Client: The target is the STAS/SEC14 domain-containing protein from Lacunisphaera limnophila: MPIRIQLLPEYVHVVWHGELVNQDLEFLSAEMPRIGRQIGRAPNVLHTFEEVTSTSLRFDAMHIHGNRLRSVKVPNSCRIASVCHQPVAFGMARMMQLINQNPALQMQVFTELEPALRWLKDAPATPEKAPAAGQVPA

The starting nanobody, numbered sequentially, is: QVQLQESGGGLVQAGGSLRLSCKASGISLSSYLVTWYRQAPGKERELVALIVTDGTSITVDSVKGRFTISRDNVQNTVYLEMNNLKPEDTAVYYCNAWNPRTQADYWGQGTQVTVSS

The two are predicted to dock like this:
């Protein structure tokens, strides 16, 4: 099942549904740069999974995609929110968040839509570094 | 005060096995997604495995079939069983506990694993 991408005034809404497959990541990787060129900036992004029934995404595909995000050069910092309700979806979204070391791409995982939308609309004046996935204990 | 304490690291010959433990105090790991990371000298930290609250686990391909992550909610501990160890598995291994609802995010201090050829 292909993902749906909706351009809204304040963010791009990526709606996942049905069975999640590796081709969804490939489609996303092709479409997001095109959309950014169309609107003249790297957009804030909302991922939702309310209509997902199953997943066959493999870790290697997620790892490859996350590593591509590390090296993506974007014209501005942006926020990427994932709203997840199932434990496996949390695991996958958290994994992507922690693989990402691109400070221009701020990724967060949420349990509810309203906090996610609030975060997407409250963009900071300067880029915030990605969550520190490489820290050692205090 | 919340603490995650890794243990079980050490020196082992290639082909050997180790079991790492991540024991928590101050929180109940049953509510947390727990991830094992590793970092070799001069390299970036990499994900190894994670386990979600329902027991579903995910491991990276480089260790698939060799490493198994599990949790024991009674002992408030998450384990990483490491079999058929290779010199490239040499690293400091860290655990991370994260609650997606509260966004609480805790890290352990790390335990050294050294695999000799």
């Amino acid at each position: 099942m292909p993902i749906r991408i909706q351009l809204l005034p304040e963010y791009v809404h990526v709606v996942w549904h049905g069975e999640l497959v590796n081709q969804d990541l490939e489609f996303l990787s092709a479409e997001m740069p095109r959309i950014g060129r169309q609107i003249g900036r790297a957009p804030n992004v909302l991922h939702t999974f309310e209509e997902v029934t199953s997943t066959s995404l493999r870790f290697d595909a997620m790892h490859i995609h996350g590593n591509r995000l590390r090296s993506v050069k974007v014209p501005n910092s942006c926020r990427i929110a994932s709203v997840c309700h199932q434990p496996v979806a949390f695991g996958m979204a958290r994994m992507m968040q922690l693989i990402n070391q691109n400070p221009a791409l701020q990724m967060q995982v949420f349990t509810e839509l309203e906090p996610a939308l609030r975060w997407l609309k409250d963009a900071p004046a300067t880029p915030e570094k990605a969550p520190a996935a490489g820290q050692v204990p205090a | 005060q919340v603490q995650l304490q890794e243990s079980g690291g050490g020196l082992v010959q290639a082909g050997g096995s180790l079991r790492l433990s991540c024991k928590a105090s101050g929180i109940s790991l049953s509510s947390y997604l727990v991830t094992w990371y590793r970092q070799a000298p001069g390299k970036e930290r990499e994900l190894v495995a994670l386990i979600v609250t329902d027991g579903t686990s995910i491991t990276v391909d480089s260790v698939k079939g060799r490493f198994t992550i599990s949790r024991d909610n009674v002992q408030n501990t998450v384990y990483l069983e490491m079999n058929n160890l290779k010199p490239e598995d040499t690293a400091v291994y860290y655990c991370n506990a994260w609650n997606p609802r509260t966004q609480a995010d805790y890290w352990g201090q790390g335990t050294q694993v050294t695999v000799s050829s």

Consultant: Every structure and outcome here comes from a model's prediction, not from a laboratory measurement.

Client: The first candidate swaps binder Asp105 to Asn in CDR3, where the aspartate forms a salt bridge with target Arg94. What happens?

Consultant: It is predicted to diminish binding, and no reliable pose emerges. Asparagine keeps the size but drops the charge, so pairing with the positive arginine probably matters.

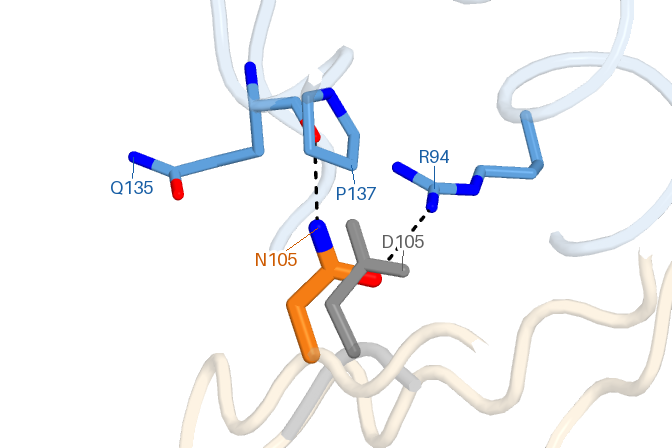
Asp105 to Asn near target Arg94, with the old side chain gray, the new one orange and target residues blue. These views use one predicted model apiece and draw its polar contacts as dashes; the text goes by what most predictions agree on, which may be fewer bonds.

Client: What about Ile58 to Leu, Asn99 to Ser and Arg101 to Asp? Ile58, in CDR2, rests on target Met95. In CDR3, Asn99 has no steady partner and Arg101 grazes target Thr111.

Consultant: This candidate is less likely to bind, by the model. Its placement is uncertain, and the charge reversal is only one possible cause.

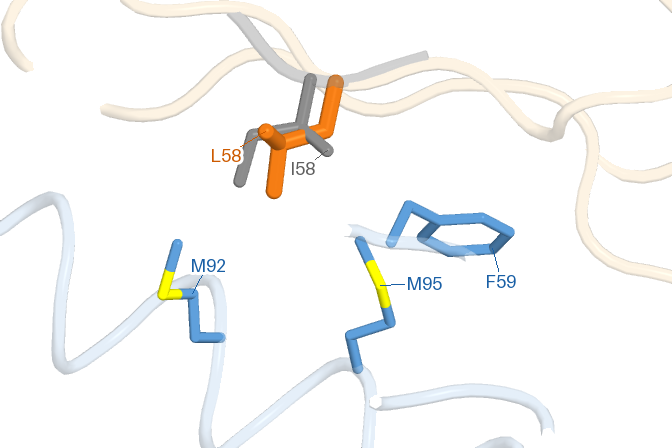
Ile58 to Leu near target Phe59 and Met95.

Client: And Trp98 to Leu alone? That CDR3 ring lies against target Arg94 and Val109.

Consultant: Predicted binding diminishes, with no dependable pose. Leucine likely cannot replace the broad aromatic face against the arginine.

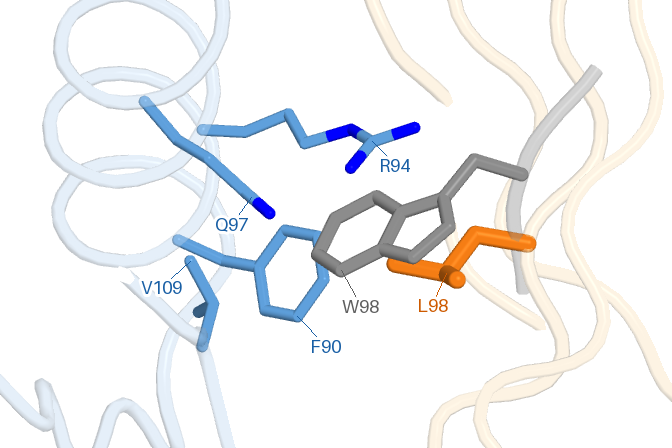
Trp98 to Leu beside target Arg94 and Val109.

Client: How about Thr53 to Val, Ile58 to Ala and Pro100 to Arg? Thr53, in CDR2, has no stable contact, Ile58 meets target Met95, and Pro100, in CDR3, meets target Phe90.

Consultant: The model finds binding less likely and cannot place the binder confidently. Trimming one nonpolar contact and putting charge at another could each hurt.

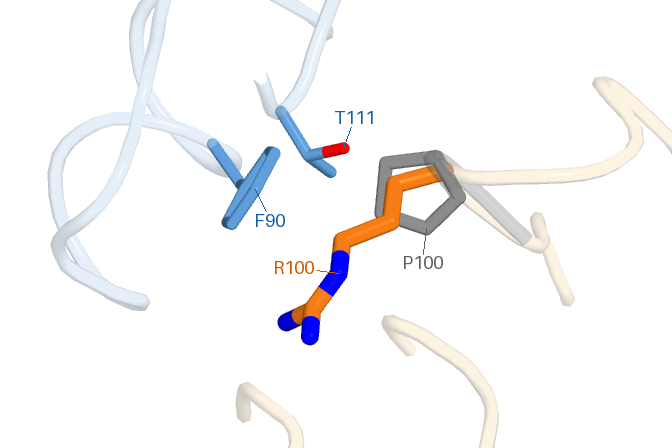
Pro100 to Arg near target Phe90 and Thr111.

Client: Asn96, in CDR3, hydrogen-bonds to target Arg94. What does Asn96 to Gln do?

Consultant: It is predicted to diminish binding, so the starting design remains the reference. The pose is unresolved, but the extra methylene may push the amide out of position.

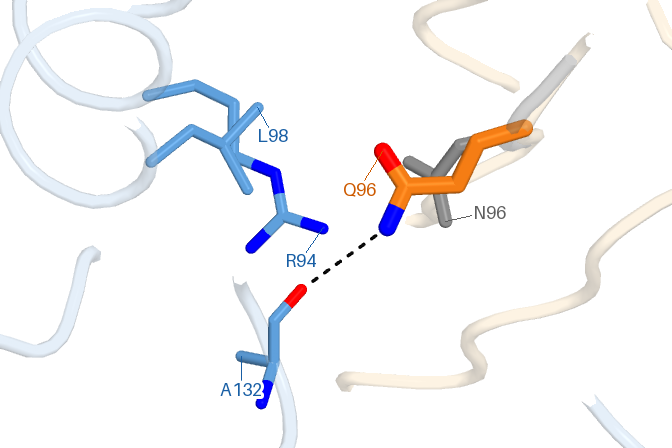
Asn96 to Gln near target Arg94 and Leu98.

Client: Within CDR2, take Thr56 to Arg, Ser57 to Thr and Ile58 to Leu. Only Ile58 has a steady contact, with target Met95.

Consultant: Together they are predicted to boost binding greatly, and all three enter the reference. Arg56 hydrogen-bonds to the target's His85 backbone and leans on its Pro87, which Thr57 brushes. Leu58 covers target Pro87 and Val88.

The binder also shifts: framework Tyr37 reaches target Met95, and framework Glu44 trades its salt bridge with target Arg70 for contact with target His63. A snugger fit around the nonpolar proline may explain the gain, though no swap is isolated.

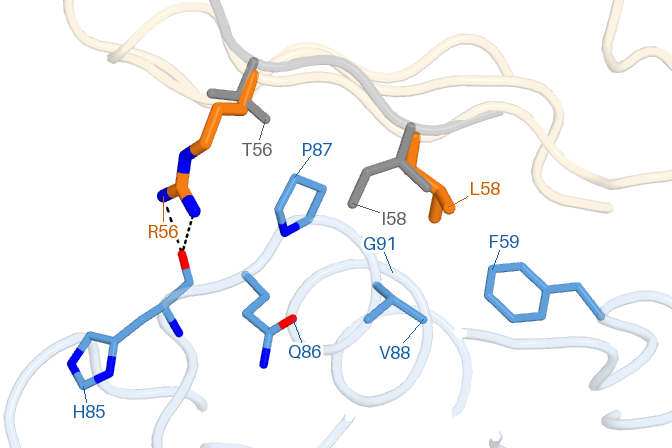
Ile58 to Leu and Thr56 to Arg near target His85, Pro87 and Val88, with the old binder overlaid on the new pose.

Client: What of Ser28 to Thr in CDR1, Thr53 to Ser and Arg56 to Ser? Only Arg56 steadily engages the target, at His85 and Pro87.

Consultant: Predicted binding is essentially unchanged, and the reference stays. Ser56 still touches target Pro87 but lacks the backbone hydrogen bond, suggesting that bond is dispensable.

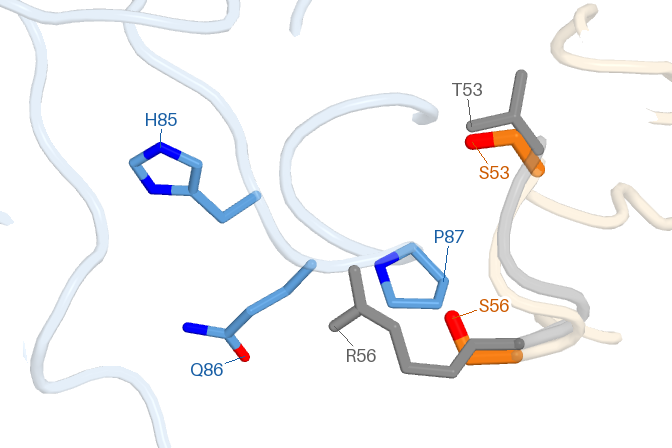
Arg56 to Ser and Thr53 to Ser near target His85 and Pro87.

Client: Consider Val52 to Lys, Arg56 to Ser and Leu58 to Gly. All three CDR2 residues touch target Pro87, and Val52 also meets target Phe90.

Consultant: Binding is far less likely, by the model, with no trustworthy pose. Since Ser56 is tolerated in the previous candidate, suspicion falls on lysine's charge in a nonpolar patch and the loss of leucine's side chain.

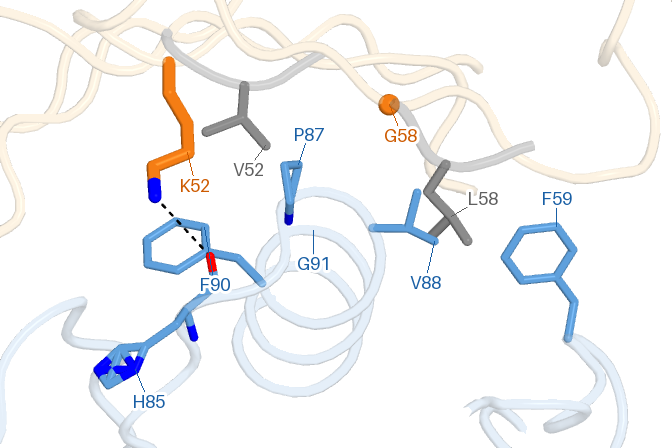
Leu58 to Gly and Val52 to Lys near target Pro87, Val88 and Phe90.

Client: And Arg56 to Leu, Pro100 to Leu and Arg101 to Glu? Arg56 bonds to target His85, Pro100 now rests on target Thr111, and Arg101 pairs with target Glu112.

Consultant: These are predicted to diminish binding sharply. No clear pose emerges, but facing glutamates could repel, and removing proline could loosen CDR3.

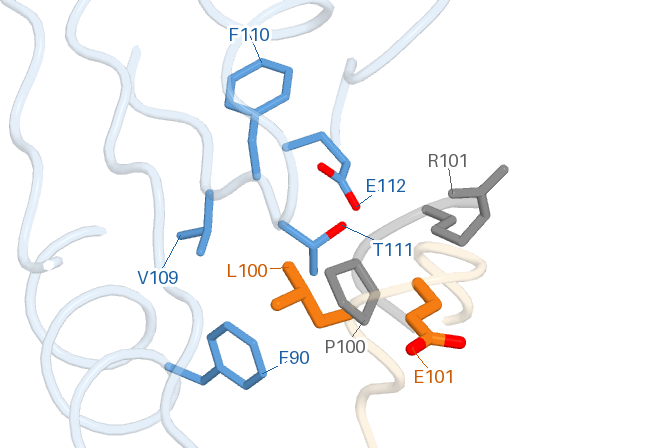
Pro100 to Leu and Arg101 to Glu near target Thr111 and Glu112.

Client: What about Leu33 to Gln, Leu58 to Phe and Asp105 to Lys? Leu33, in CDR1, contacts target Phe90, Leu58 covers target Pro87 and Val88, and Asp105 pairs with target Arg94.

Consultant: By the model, this candidate is much less likely to bind, and its placement is unclear. Lysine would confront the arginine with like charge, although the other swaps may contribute.

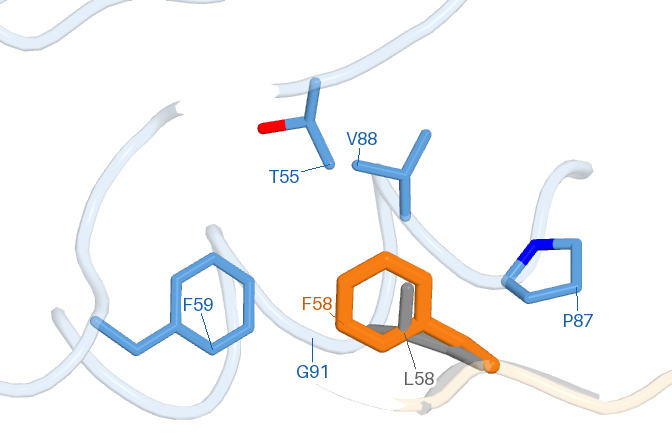
Leu58 to Phe near target Pro87 and Val88, overlaid on the reference pose.

Client: Suppose we take Leu33 to Ile, Arg56 to Tyr and Asn96 to Ser. Leu33 meets target Phe90, Arg56 meets target His85 and Pro87, and Asn96 now only grazes target Arg94.

Consultant: Predicted binding diminishes steeply. Ile33 keeps its partner and Tyr56 lies on target Pro87 and Val88, but Ser96 holds nothing steadily. The binder shifts, losing framework contacts with target Met95 and His63, which may account for the drop.

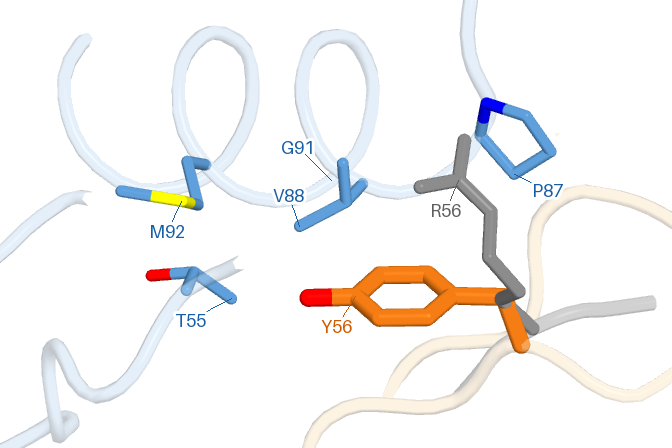
Arg56 to Tyr near target Pro87 and Val88, with the old binder overlaid on the new pose.

Client: How do Leu58 to Pro, Trp98 to Ile and Asp105 to Gln fare? Leu58 sits on target Pro87 and Val88, while the others both engage target Arg94.

Consultant: The model makes binding far less likely and settles on no pose. Removing both the ring and the charge beside that arginine probably hurts, and proline may distort CDR2.

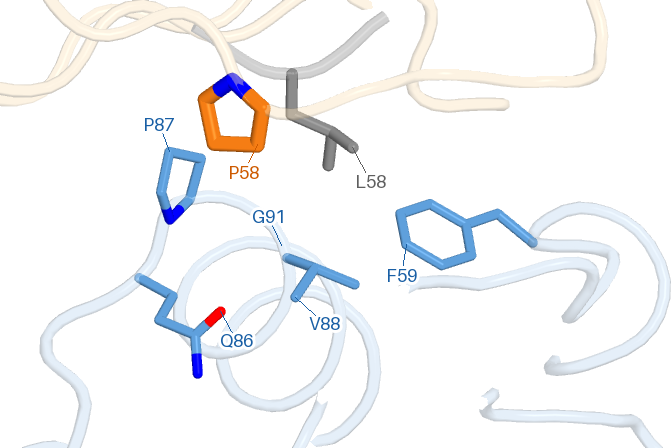
Leu58 to Pro near target Pro87 and Val88, overlaid on the reference pose.

Client: And Arg56 to Ser, Leu58 to Phe and Pro100 to Gln? The first two share target Pro87, and Pro100 touches target Thr111.

Consultant: This set is predicted to diminish binding heavily. The binder docks differently, with Phe58 against target Phe59, Asp60, His63 and Met95, Ser56 skimming target Val88, and Gln100 on target Phe90. Phenylalanine may be too bulky for the reference arrangement, though its effect is not isolated.

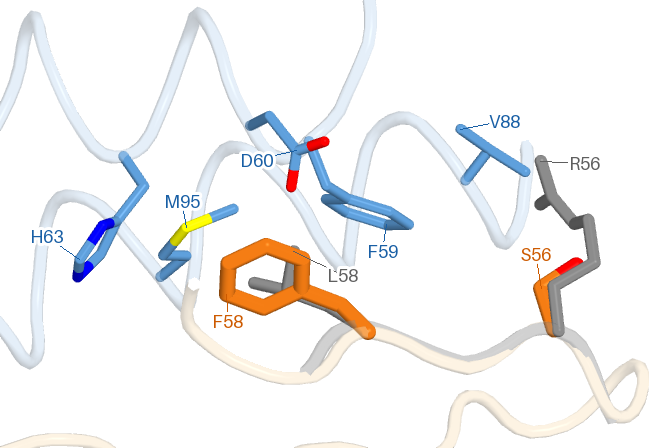
Leu58 to Phe and Arg56 to Ser near target Phe59, His63 and Val88, with the old binder overlaid on the new pose.

Client: What about Arg56 to Ser, Leu58 to Ile and Gln103 to Asn? The first two contact target Pro87, while Gln103, in CDR3, brushes target Gln97, Gln108 and Val109.

Consultant: Binding is less likely, by the model. Ser56 and Ile58 keep the packing, but Asn103 loses steady contact and binder Arg101 loses its bridge to target Glu112. The shorter amide or isoleucine's branching could be responsible.

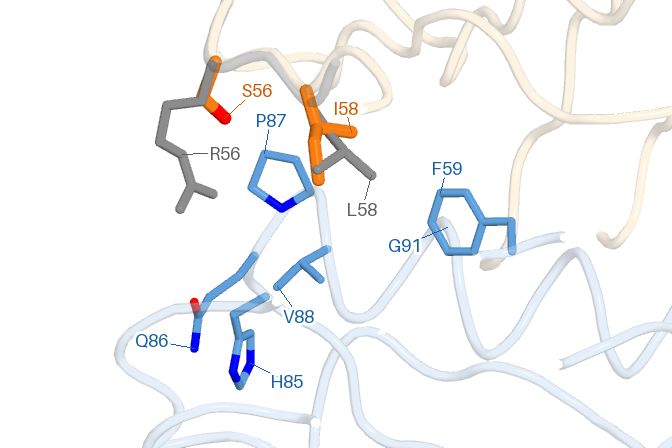
Leu58 to Ile and Arg56 to Ser near target Pro87 and Val88.

Client: Take Leu33 to Gln, Trp98 to Glu and Gln103 to His. Leu33 meets target Phe90, Trp98 lies on target Arg94 and Val109, and Gln103 makes only glancing contacts.

Consultant: Predicted binding diminishes greatly, without a credible pose. Glutamate might seem suited to an arginine, but charge probably cannot make up for the nonpolar surface removed here.

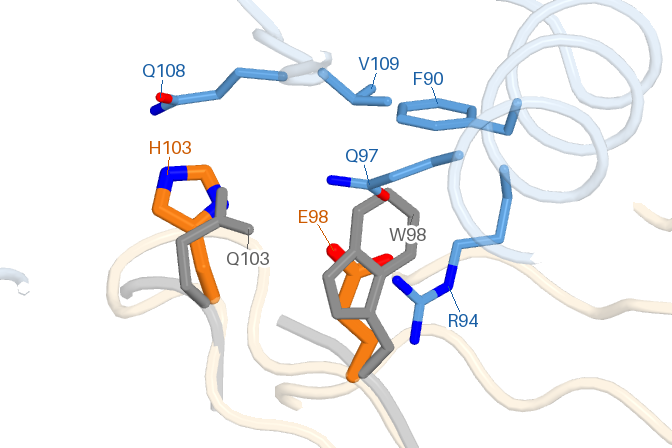
Gln103 to His and Trp98 to Glu near target Arg94 and Val109, overlaid on the reference pose.

Client: And Trp98 to Tyr alone, at that same contact with target Arg94 and Val109?

Consultant: It is predicted to boost binding and joins the reference. Tyr98 keeps both contacts and adds hydrogen bonds to the target's Gln108 and Val109 backbone. Binder Gln103 bonds to that backbone too, and Asn96 regains its bond to target Arg94. Tyrosine likely suits this spot by preserving a flat ring while offering a hydroxyl to the target's strand.

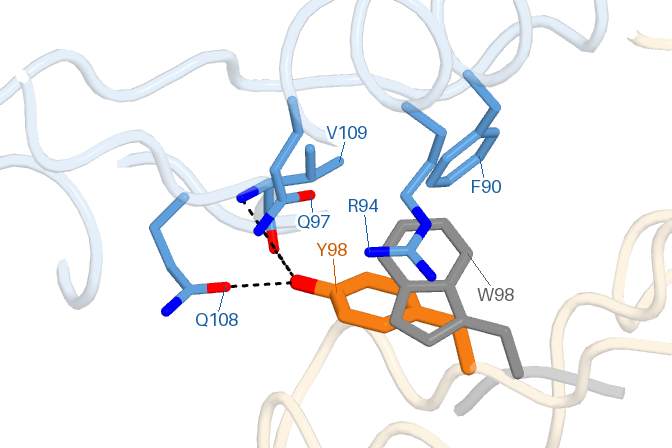
Trp98 to Tyr near target Arg94, Gln108 and Val109.

Client: What of Leu58 to Phe, Tyr98 to Trp and Pro100 to Leu? Leu58 now touches target Phe59 and Pro87, Tyr98 makes those bonds, and Pro100 meets target Phe90, Phe110 and Thr111.

Consultant: The candidate is far less likely to bind, by the model, and has no convincing pose. Losing the hydroxyl probably costs something, and added bulk at the other positions may compound it.

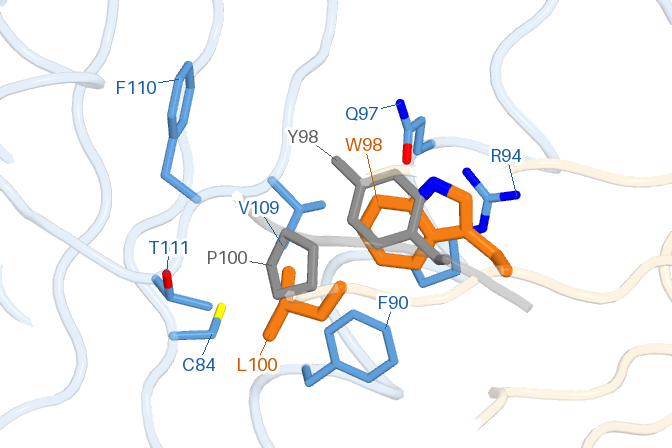
Pro100 to Leu and Tyr98 to Trp near target Phe90, Arg94 and Phe110.

Client: Which design comes out best?

Consultant: The one carrying Thr56 to Arg, Ser57 to Thr, Ile58 to Leu and Trp98 to Tyr. By the model, it is far more likely to bind than the start, with a confidently predicted interface: QVQLQESGGGLVQAGGSLRLSCKASGISLSSYLVTWYRQAPGKERELVALIVTDGRTLTVDSVKGRFTISRDNVQNTVYLEMNNLKPEDTAVYYCNAYNPRTQADYWGQGTQVTVSS

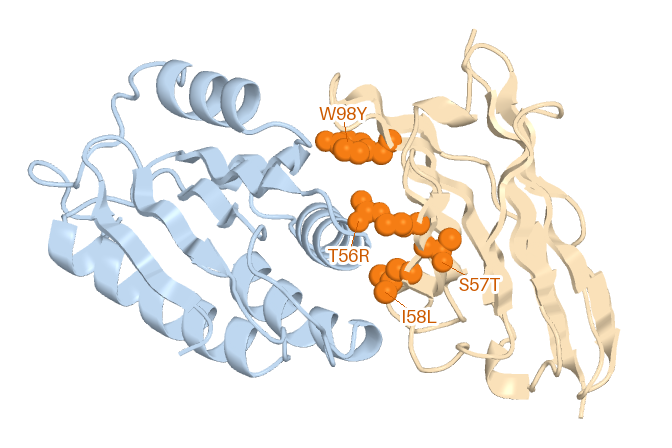
The whole final complex, with the target pale blue, the binder pale orange and the changed side chains as orange spheres.

Client: So what does this target want from a binder?

Consultant: The predictions favor surrounding target Arg94 with a negative charge at binder position 105, a short amide at 96 and an aromatic ring at 98, preferably tyrosine. Single swaps support each preference.

Less certainly, since the evidence comes from combined swaps, they favor nonpolar Leu33, Val52, Leu58 and Pro100 against the target's Phe59, Pro87 and Phe90 surface. Binder position 56 appears to accept arginine or serine. They disfavor neutralizing Asp105, lengthening Asn96 or removing the ring at 98, and probably also adding charge to the nonpolar contacts or making position 58 tiny or bulky.